Engineer: The target is DNA-directed RNA polymerase subunit Rpo11: MGRCMKITILKKEKDYLEFTVEGENETLLEPLKNALLRDEAVEYANYYIRHPKLDHPVFYVKVIEGKPQNAVKRAARAVVNYYKELLNDFKMKSERYEN

The starting binder is a nanobody, numbered sequentially along its chain: ELQLVESGGGLVQAGGSLTVSCAASGRTFSIDTWGWSRQAPGKERELVAVIIGGVVTIYADTVKGRFTISRDNAKNTLYLQMNSLKPEDTAMYYCAADLPDDPDYEYWGQGTQVTVSG

Folding the sequences together gives this model.
């Protein structure tokens, strides 16, 4: 079971989406924002945290083409791939030191 | 080629539970994004739940807390556990997957019907 990040879609319109992000690793919030902003279909994206102890971050995204939920799927995949690359790079460096 | 086959649909009473499954064959080890969508008659297909990279889950608000997505890589099978079913959950449930080397092309199953009577 994946526990890094759980996304729940809150509000969906033709070209706009709001969603929450739950997870124990807050360091993925900025990577997710950056992944959305690098997407050519995304007009704007950001998040806010109303109360850190009570609320999960809320993201909002608007697209200029396509469906906004697809932009979120692409961004989530990019974040996962980035995280996997960091782990692999760390593993390769660890193996060299063990020799 | 990746092939997806759904199963486990059927008729269930409101408030009941049901598990649908999606068996994958072919290039199964490369599935990166794997999920469920559904389509009720006369409505557009909507995303229900997705697992990305085994660590990110996405749920539609309408099913959060009632549905749980999971995958078993040893069996090459994706599951959707549906609890507290409502008549509004009546739909054809489709399994879909993306591969990392072809991210613009989704693979879809033929669907399994879930009917919730009230």
């Amino acid at each position: 079971m994946g526990r890094c990040m759980k996304i729940t879609i809150l509000k969906k319109e033709k070209d706009y989406l709001e969603f929450t992000v739950e997870g124990e690793n807050e360091t993925l919030l900025e990577p997710l924002k950056n992944a959305l902003l690098r997407d050519e279909a995304v007009e704007y994206a950001n998040y806010y945290i109303r109360h850190p102890k009570l609320d999960h971050p809320v993201f909002y995204v608007k697209v200029i083409e396509g469906k906004p939920q697809n932009a979120v799927k692409r961004a989530a995949r990019a974040v996962v791939n980035y995280y996997k690359e960091l782990l692999n790079d760390f593993k390769m460096k660890s193996e060299r030191y063990e020799n | 080629e990746l092939q997806l086959v759904e199963s486990g649909g059927g008729l269930v009473q409101a408030g009941g539970s049901l598990t649908v499954s999606c068996a994958a064959s072919g290039r199964t080890f490369s599935i990166d994004t794997w999920g469920w969508s559904r389509q009720a008659p006369g409505k557009e297909r909507e995303l229900v739940a997705v697992i990305i990279g085994g660590v990110v889950t996405i749920y539609a608000d309408t099913v959060k807390g009632r549905f749980t997505i999971s995958r078993d890589n040893a069996k090459n099978t994706l599951y959707l556990q549906m609890n507290s079913l409502k008549p509004e959950d009546t739909a054809m449930y489709y399994c879909a997957a993306d591969l990392p080397d072809d991210p613009d092309y989704e693979y879809w199953g033929q669907g399994t019907q879930v009917t919730v009577s009230g």

Analyst: All structures and binding changes here are computed predictions, not measurements.

Engineer: What happens with I52P and G54M together in the binder's CDR2?

Analyst: I52 rests against target K73, A76 and R77, while G54 only grazes target M1 and G2. Predicted affinity is far lower, so the starting sequence remains the working design. The variant cannot be placed reliably on the target. Proline may distort the loop, or methionine may crowd it, but their effects cannot be separated.

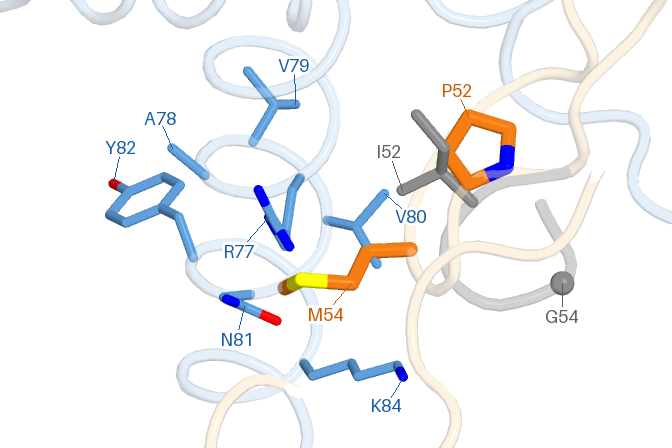
Binder mutations I52P and G54M are laid onto the earlier pose near target R77, V80 and K84, with old side chains gray, new ones orange and target residues blue. In every panel, a dashed line is a polar contact in that particular model; some don't hold up in repeat predictions, and the text doesn't count them.

Engineer: What about G53R, at a glycine that sits at the edge of contact with target V80 and K84?

Analyst: It is expected to hurt, and glycine stays. The arginine leans on target V80 and hydrogen bonds to N81, but brings its positive charge close to K84. That repulsion may outweigh the added contacts.

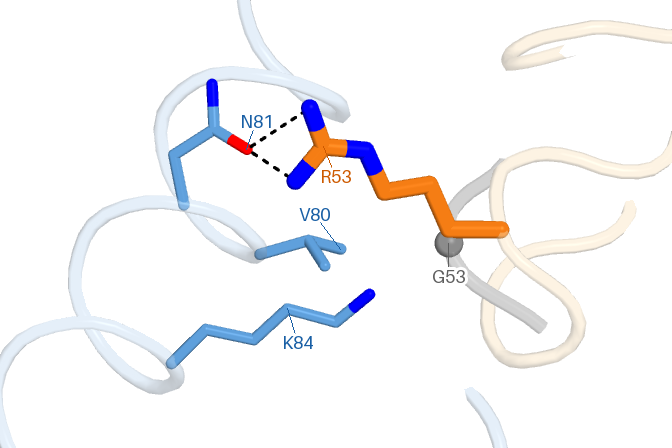
Binder G53R is shown with target V80, N81 and K84.

Engineer: How does V55I fare alongside D98E in CDR3?

Analyst: V55 touches target C4 and V80 and bonds to the M5 backbone, while D98 forms a salt bridge with target R77. The pair is predicted to stabilize the complex and enters the working design. I55 keeps the backbone bond and spreads over V80, Y83 and K84 on the target helix, and E98 pairs with target K73. Greater hydrophobic coverage, the longer reach of the acid, or both could be responsible.

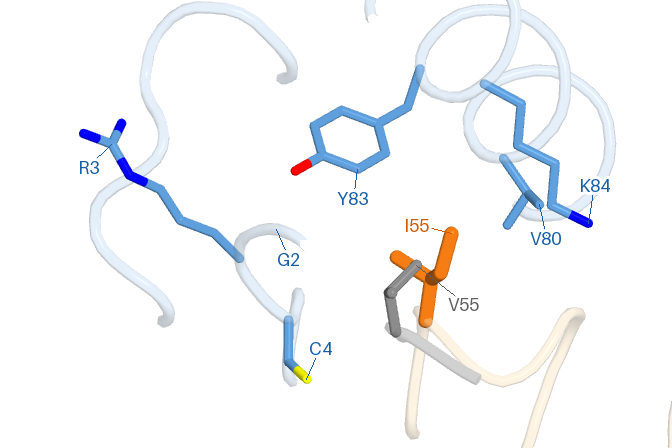
Binder V55I is shown with target C4, V80, Y83 and K84.

Engineer: On that background, suppose G53R is combined with P100K.

Analyst: G53 still skims target V80 and K84, and P100, in CDR3, skims target R77. This variant is predicted to destabilize the complex severely and is dropped. No dependable binding arrangement emerges, though adding positive charges beside an already basic helix is a plausible cause.

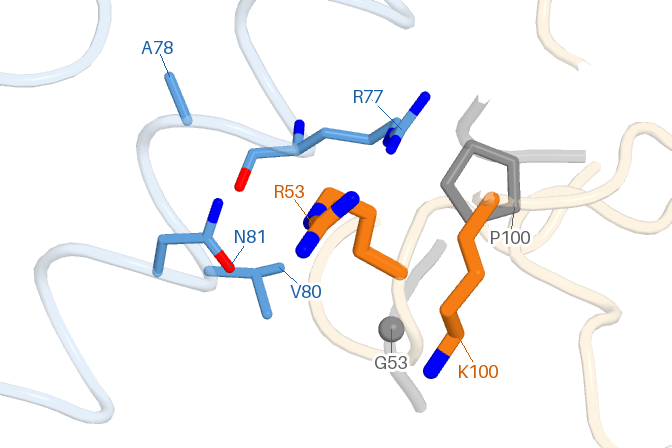
Binder G53R and P100K are laid onto the earlier pose near target R77, V80 and N81.

Engineer: And G53P with E98S, replacing that same glycine and the partner of target K73?

Analyst: Predicted affinity is lower, so neither is kept. Neither new residue holds a steady contact with the target. Binder I52 also slips off target A76 and R77, and binder I55 leaves Y83. The missing salt bridge and a loop reshaped by proline could each contribute.

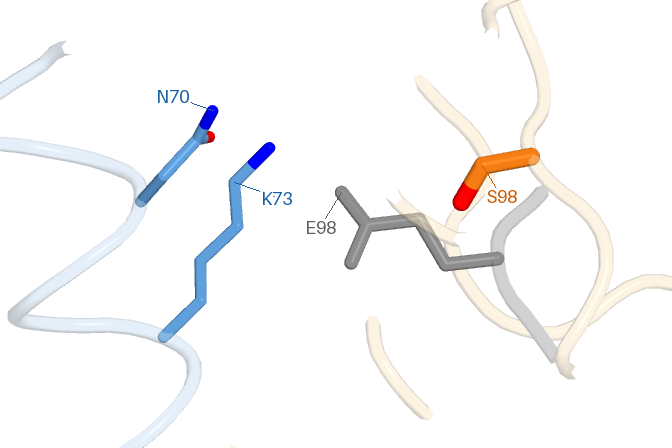
Binder E98S is shown with target N70 and K73.

Engineer: What does E98I do alone?

Analyst: It too replaces the glutamate paired with target K73. It is expected to hurt badly, and E98 stays. The isoleucine merely brushes target R77, suggesting that this position needs a charge partner for the helix. A hydrophobic group may suit these polar surroundings even less than serine does.

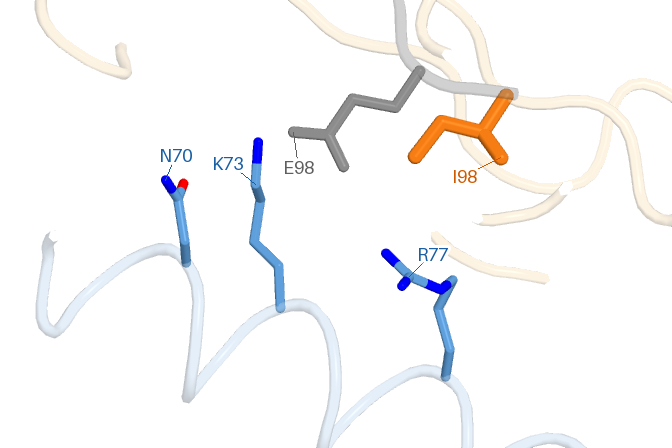
Binder E98I is shown with target N70, K73 and R77.

Engineer: What about G53D, at the glycine beside target V80 and K84?

Analyst: Predicted affinity is higher, and D53 joins the working design. The aspartate lies against target V80 and forms a salt bridge with K84. Since arginine here has the opposite effect, charge matching is the likely explanation: both reach the helix, but only the acid complements the lysine.

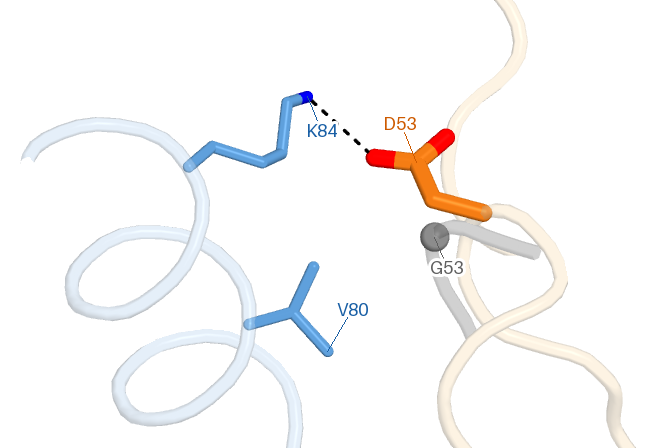
Binder G53D is shown with target V80 and K84.

Engineer: In CDR3, P103 makes only glancing contact with target R77. How does P103R come out?

Analyst: Predicted affinity is essentially unchanged, and the working design keeps proline. The arginine hardly engages target R77 either, so its charge may lie too far out in solvent to matter.

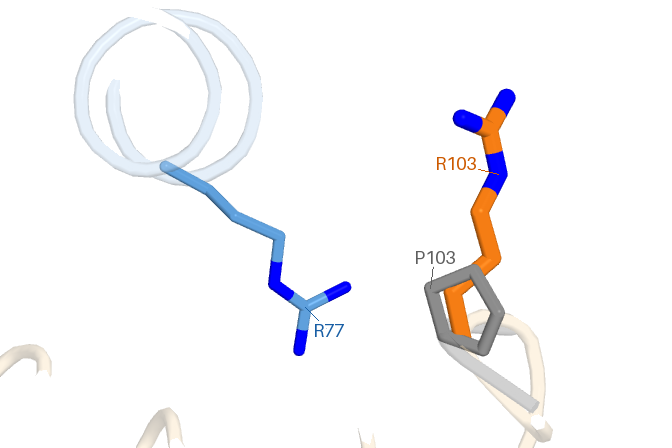
Binder P103R is shown with target R77.

Engineer: What happens with I58Y and Y59T?

Analyst: I58 nestles against target I7, I9 and K73. Y59 lies along target K6, with its backbone hydrogen bonded to I7 and I9 of the same strand. Together the mutations are predicted to destabilize the complex greatly, and both are discarded. The binder's position becomes uncertain. Tyrosine may be too bulky at 58, and threonine may cover too little of the target lysine.

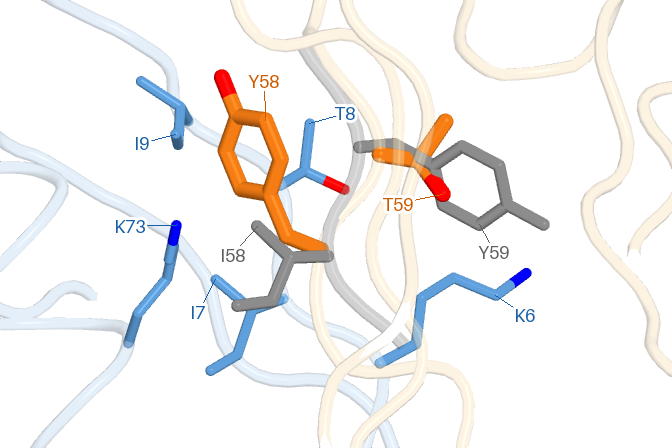
Binder I58Y and Y59T are laid onto the earlier pose near target K6, I7, I9 and K73.

Engineer: How about I52L with P100D?

Analyst: I52 now sits against target A76, R77 and V80, while P100 has no lasting target contact. Predicted affinity is much lower, so the working design stands. There is no trustworthy pose to inspect. Leucine's different branching may fit the helix poorly, or losing proline may loosen CDR3.

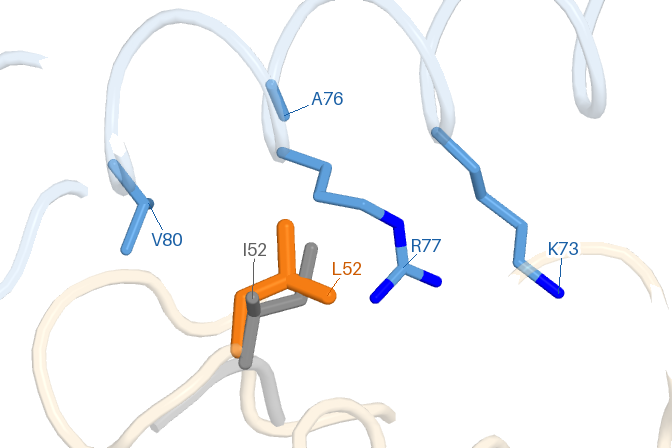
Binder I52L is shown with target K73, A76, R77 and V80.

Engineer: Take T33W in CDR1, together with P100Q.

Analyst: T33 only just reaches target R77, and P100 has no steady partner. The combination is expected to hurt considerably and is not kept. The tryptophan meets target K73, and the glutamine grazes R77. Those contacts do not explain the drop, though a large ring or an altered CDR3 shape could strain the binder's loops.

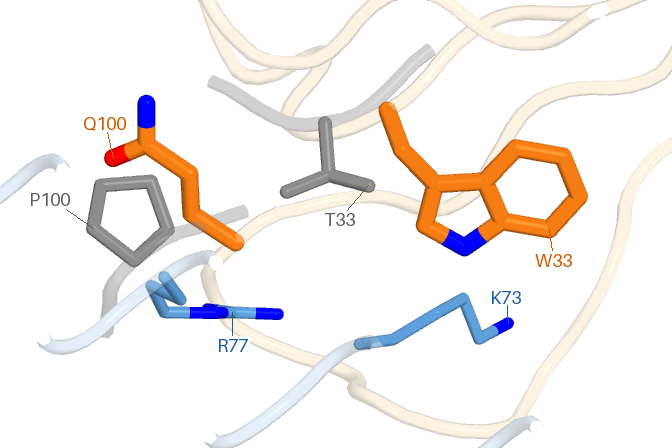
Binder T33W and P100Q are shown with target K73 and R77.

Engineer: What if D53G restores the glycine, while P100A replaces that same proline?

Analyst: D53 contacts target V80 and pairs with K84. The variant has lower predicted affinity, so D53 and P100 remain. Glycine leaves only faint contact with those target residues, and alanine scarcely reaches target R77. Losing the salt bridge fits the earlier result at 53, although the alanine may share the blame.

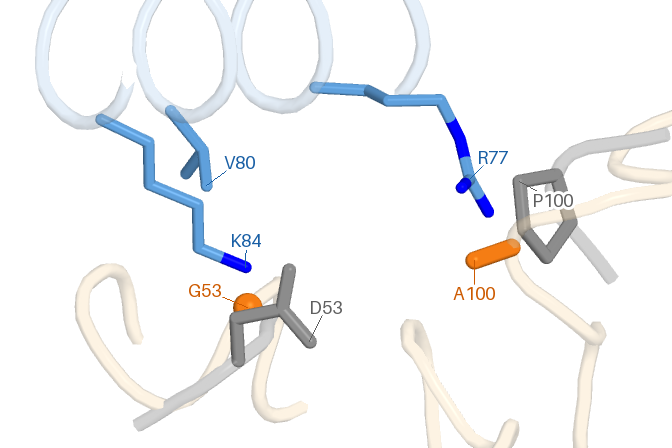
Binder D53G and P100A are shown with target R77, V80 and K84.

Engineer: And I52M with P100L, changing the isoleucine against target A76, R77 and V80 and the unengaged proline?

Analyst: They are predicted to destabilize the complex sharply, and neither carries forward. The variant finds no convincing placement. Flexible methionine may fit the helix less snugly than isoleucine, but with the proline also changed, the cause stays open.

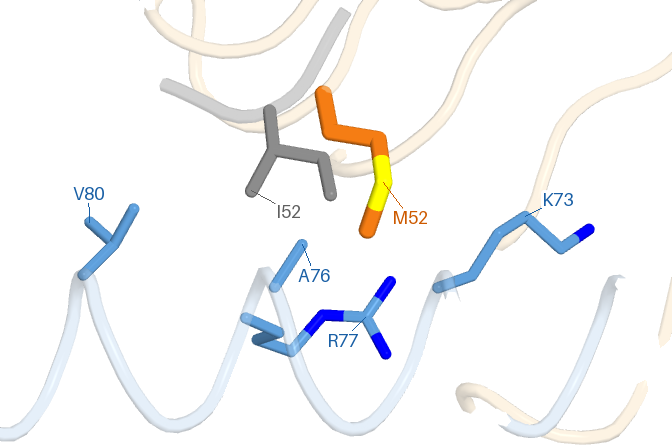
Binder I52M is shown with target K73, A76, R77 and V80.

Engineer: What about I58M by itself, where isoleucine touches target I7, I9 and K73?

Analyst: Predicted affinity is far lower, and I58 stays. Methionine retains target I7 and K73 but trades I9 for V72. This site lies between the target's strand and helix, and it seems to need a particular shape as well as a hydrophobic side chain.

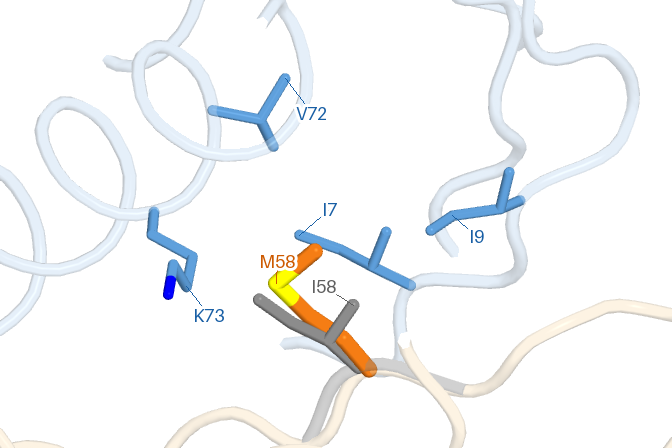
Binder I58M is shown with target I7, I9, V72 and K73.

Engineer: And I58V, among those same neighbours?

Analyst: That is expected to hurt greatly, so the working design is unchanged. Valine keeps the branching and is just one carbon smaller, yet the binder no longer has a well-defined position. It probably underfills the space, which with the methionine result suggests that both volume and shape matter.

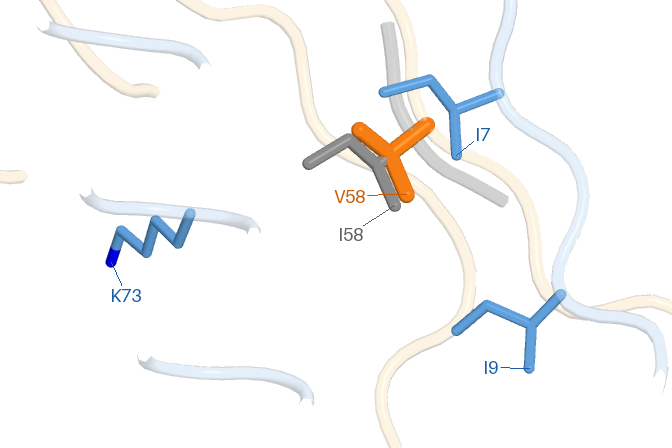
Binder I58V is shown with target I7, I9 and K73.

Engineer: How does the variant with I52N and V56Y do?

Analyst: I52 covers target A76, R77 and V80, and V56 tucks between target M5 and V80. Its predicted affinity is much lower, and it is set aside. The modelled arrangement is too uncertain to read contacts from. Asparagine would put a polar group on a largely nonpolar patch, and tyrosine could overfill the gap between strand and helix.

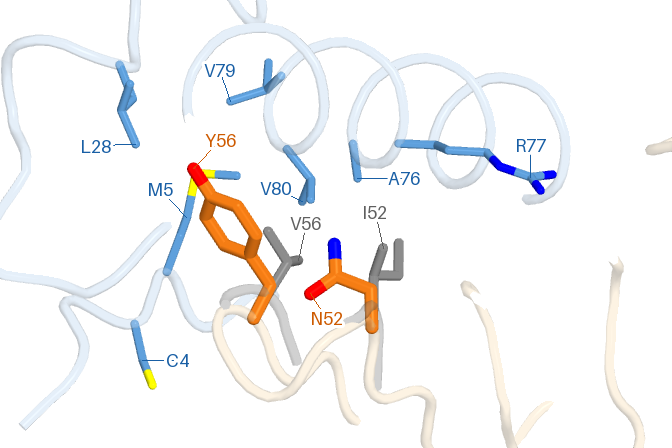
Binder V56Y and I52N are laid onto the earlier pose near target M5, A76, R77 and V80.

Engineer: What about T33V with Y59W?

Analyst: T33 lightly brushes target R77, while Y59 rests on target K6 and bonds to the strand's backbone. These mutations are expected to help, and both enter the working design. V33 settles against target R77, and W59 preserves the tyrosine's contacts. Binder P103 now also touches R77 and hydrogen bonds to it through its backbone. Valine may suit the arginine's nonpolar stem, and tryptophan may cover the lysine better, but neither can be credited alone.

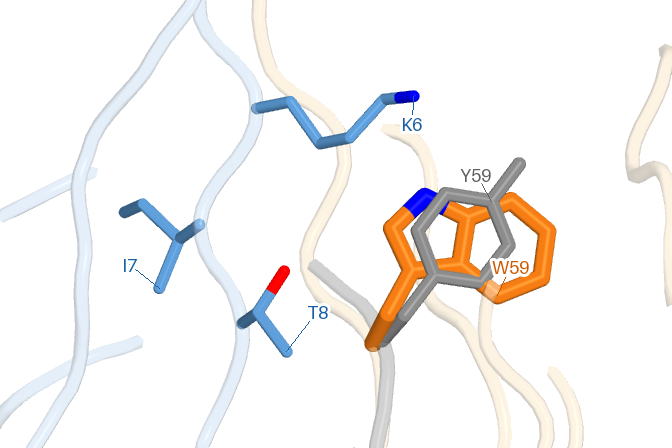
Binder Y59W is shown with target K6, I7 and T8.

Engineer: Binder V56 now touches target M5, I7 and V80. What does V56L do?

Analyst: It is predicted to destabilize the complex substantially, so valine stays. Leucine keeps those neighbours and adds target A76, while binder P103 no longer rests against target R77. The contacts alone hardly account for so large a loss. Extra bulk in a tight space may shift the rest of the binder.

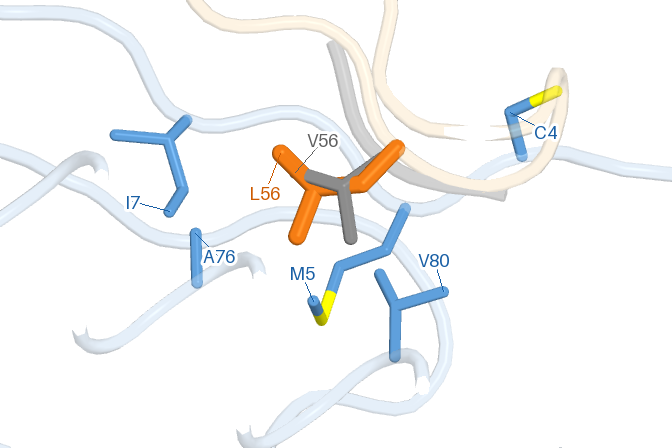
Binder V56L is shown with target M5, I7, A76 and V80.

Engineer: And D32Q with V33D, in CDR1?

Analyst: D32 forms a salt bridge with target R77, and V33 leans on the same arginine. Predicted affinity is far lower, and neither mutation is adopted. Q32 touches target R77 and hydrogen bonds to N81, while D33 meets target K73 and takes over the R77 salt bridge. However, binder I55 loses target Y83 and K84, and binder L99 loses its backbone bond to R77. Moving the acid along the loop may pull the interface out of alignment.

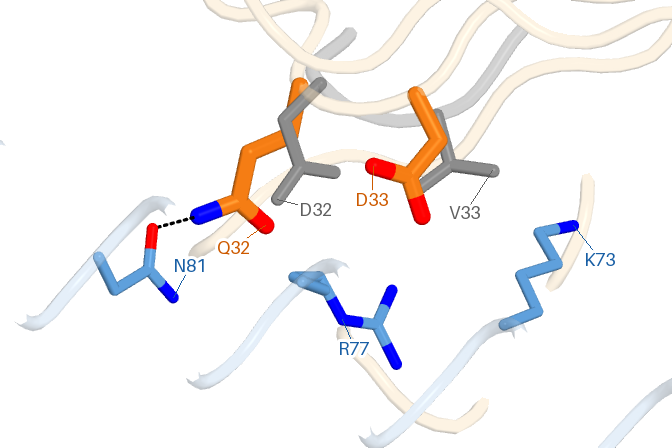
Binder V33D and D32Q are shown with target K73, R77 and N81.

Engineer: Which design comes out best overall?

Analyst: The working design carrying T33V, G53D, V55I, Y59W and D98E has far higher predicted affinity than the start, and its interface is modelled with confidence. Its sequence is: ELQLVESGGGLVQAGGSLTVSCAASGRTFSIDVWGWSRQAPGKERELVAVIIDGIVTIWADTVKGRFTISRDNAKNTLYLQMNSLKPEDTAMYYCAAELPDDPDYEYWGQGTQVTVSG

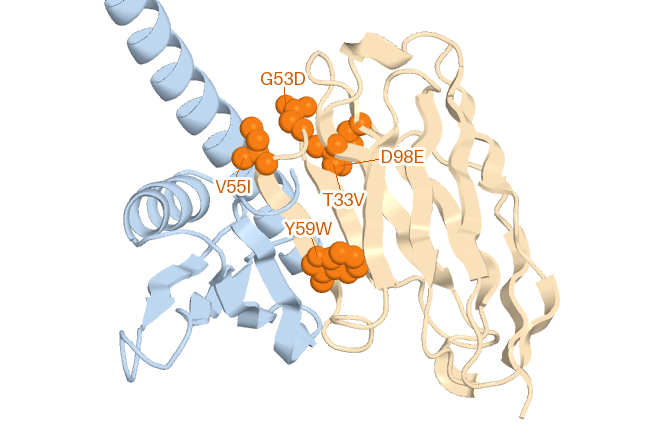
The whole final complex is shown with the target pale blue, the binder pale orange and the side chains that differ from the start as orange spheres.

Engineer: So what does this target want from a binder?

Analyst: The predictions favor a binder that pairs with the target's strand, using the backbone at binder positions 55, 57, 59 and 61 to bond with target M5, I7 and I9. Beside that pairing, they favor closely fitted hydrophobic side chains: isoleucine at 52 and 55 against the helix, and valine at 56 and isoleucine at 58 between helix and strand. An aromatic residue at 59 covers target K6, and a compact valine at 33 meets target R77. Single mutations support the choices at 56 and 58, while the others rest on paired changes.

They also favor acids facing the basic helix. Binder D32 pairs with target R77, D53 with K84, E98 with K73 and R77, and E106 with K73. Placement appears to matter, since moving the acid from 32 to 33 is expected to hurt.

The predictions argue against positive charge at binder position 53, removing the acid at 98, enlarging 56, or making even conservative changes at 58. Keeping binder I52 and P100 is prudent too: every variant that replaces either has lower predicted affinity, although neither is ever changed alone.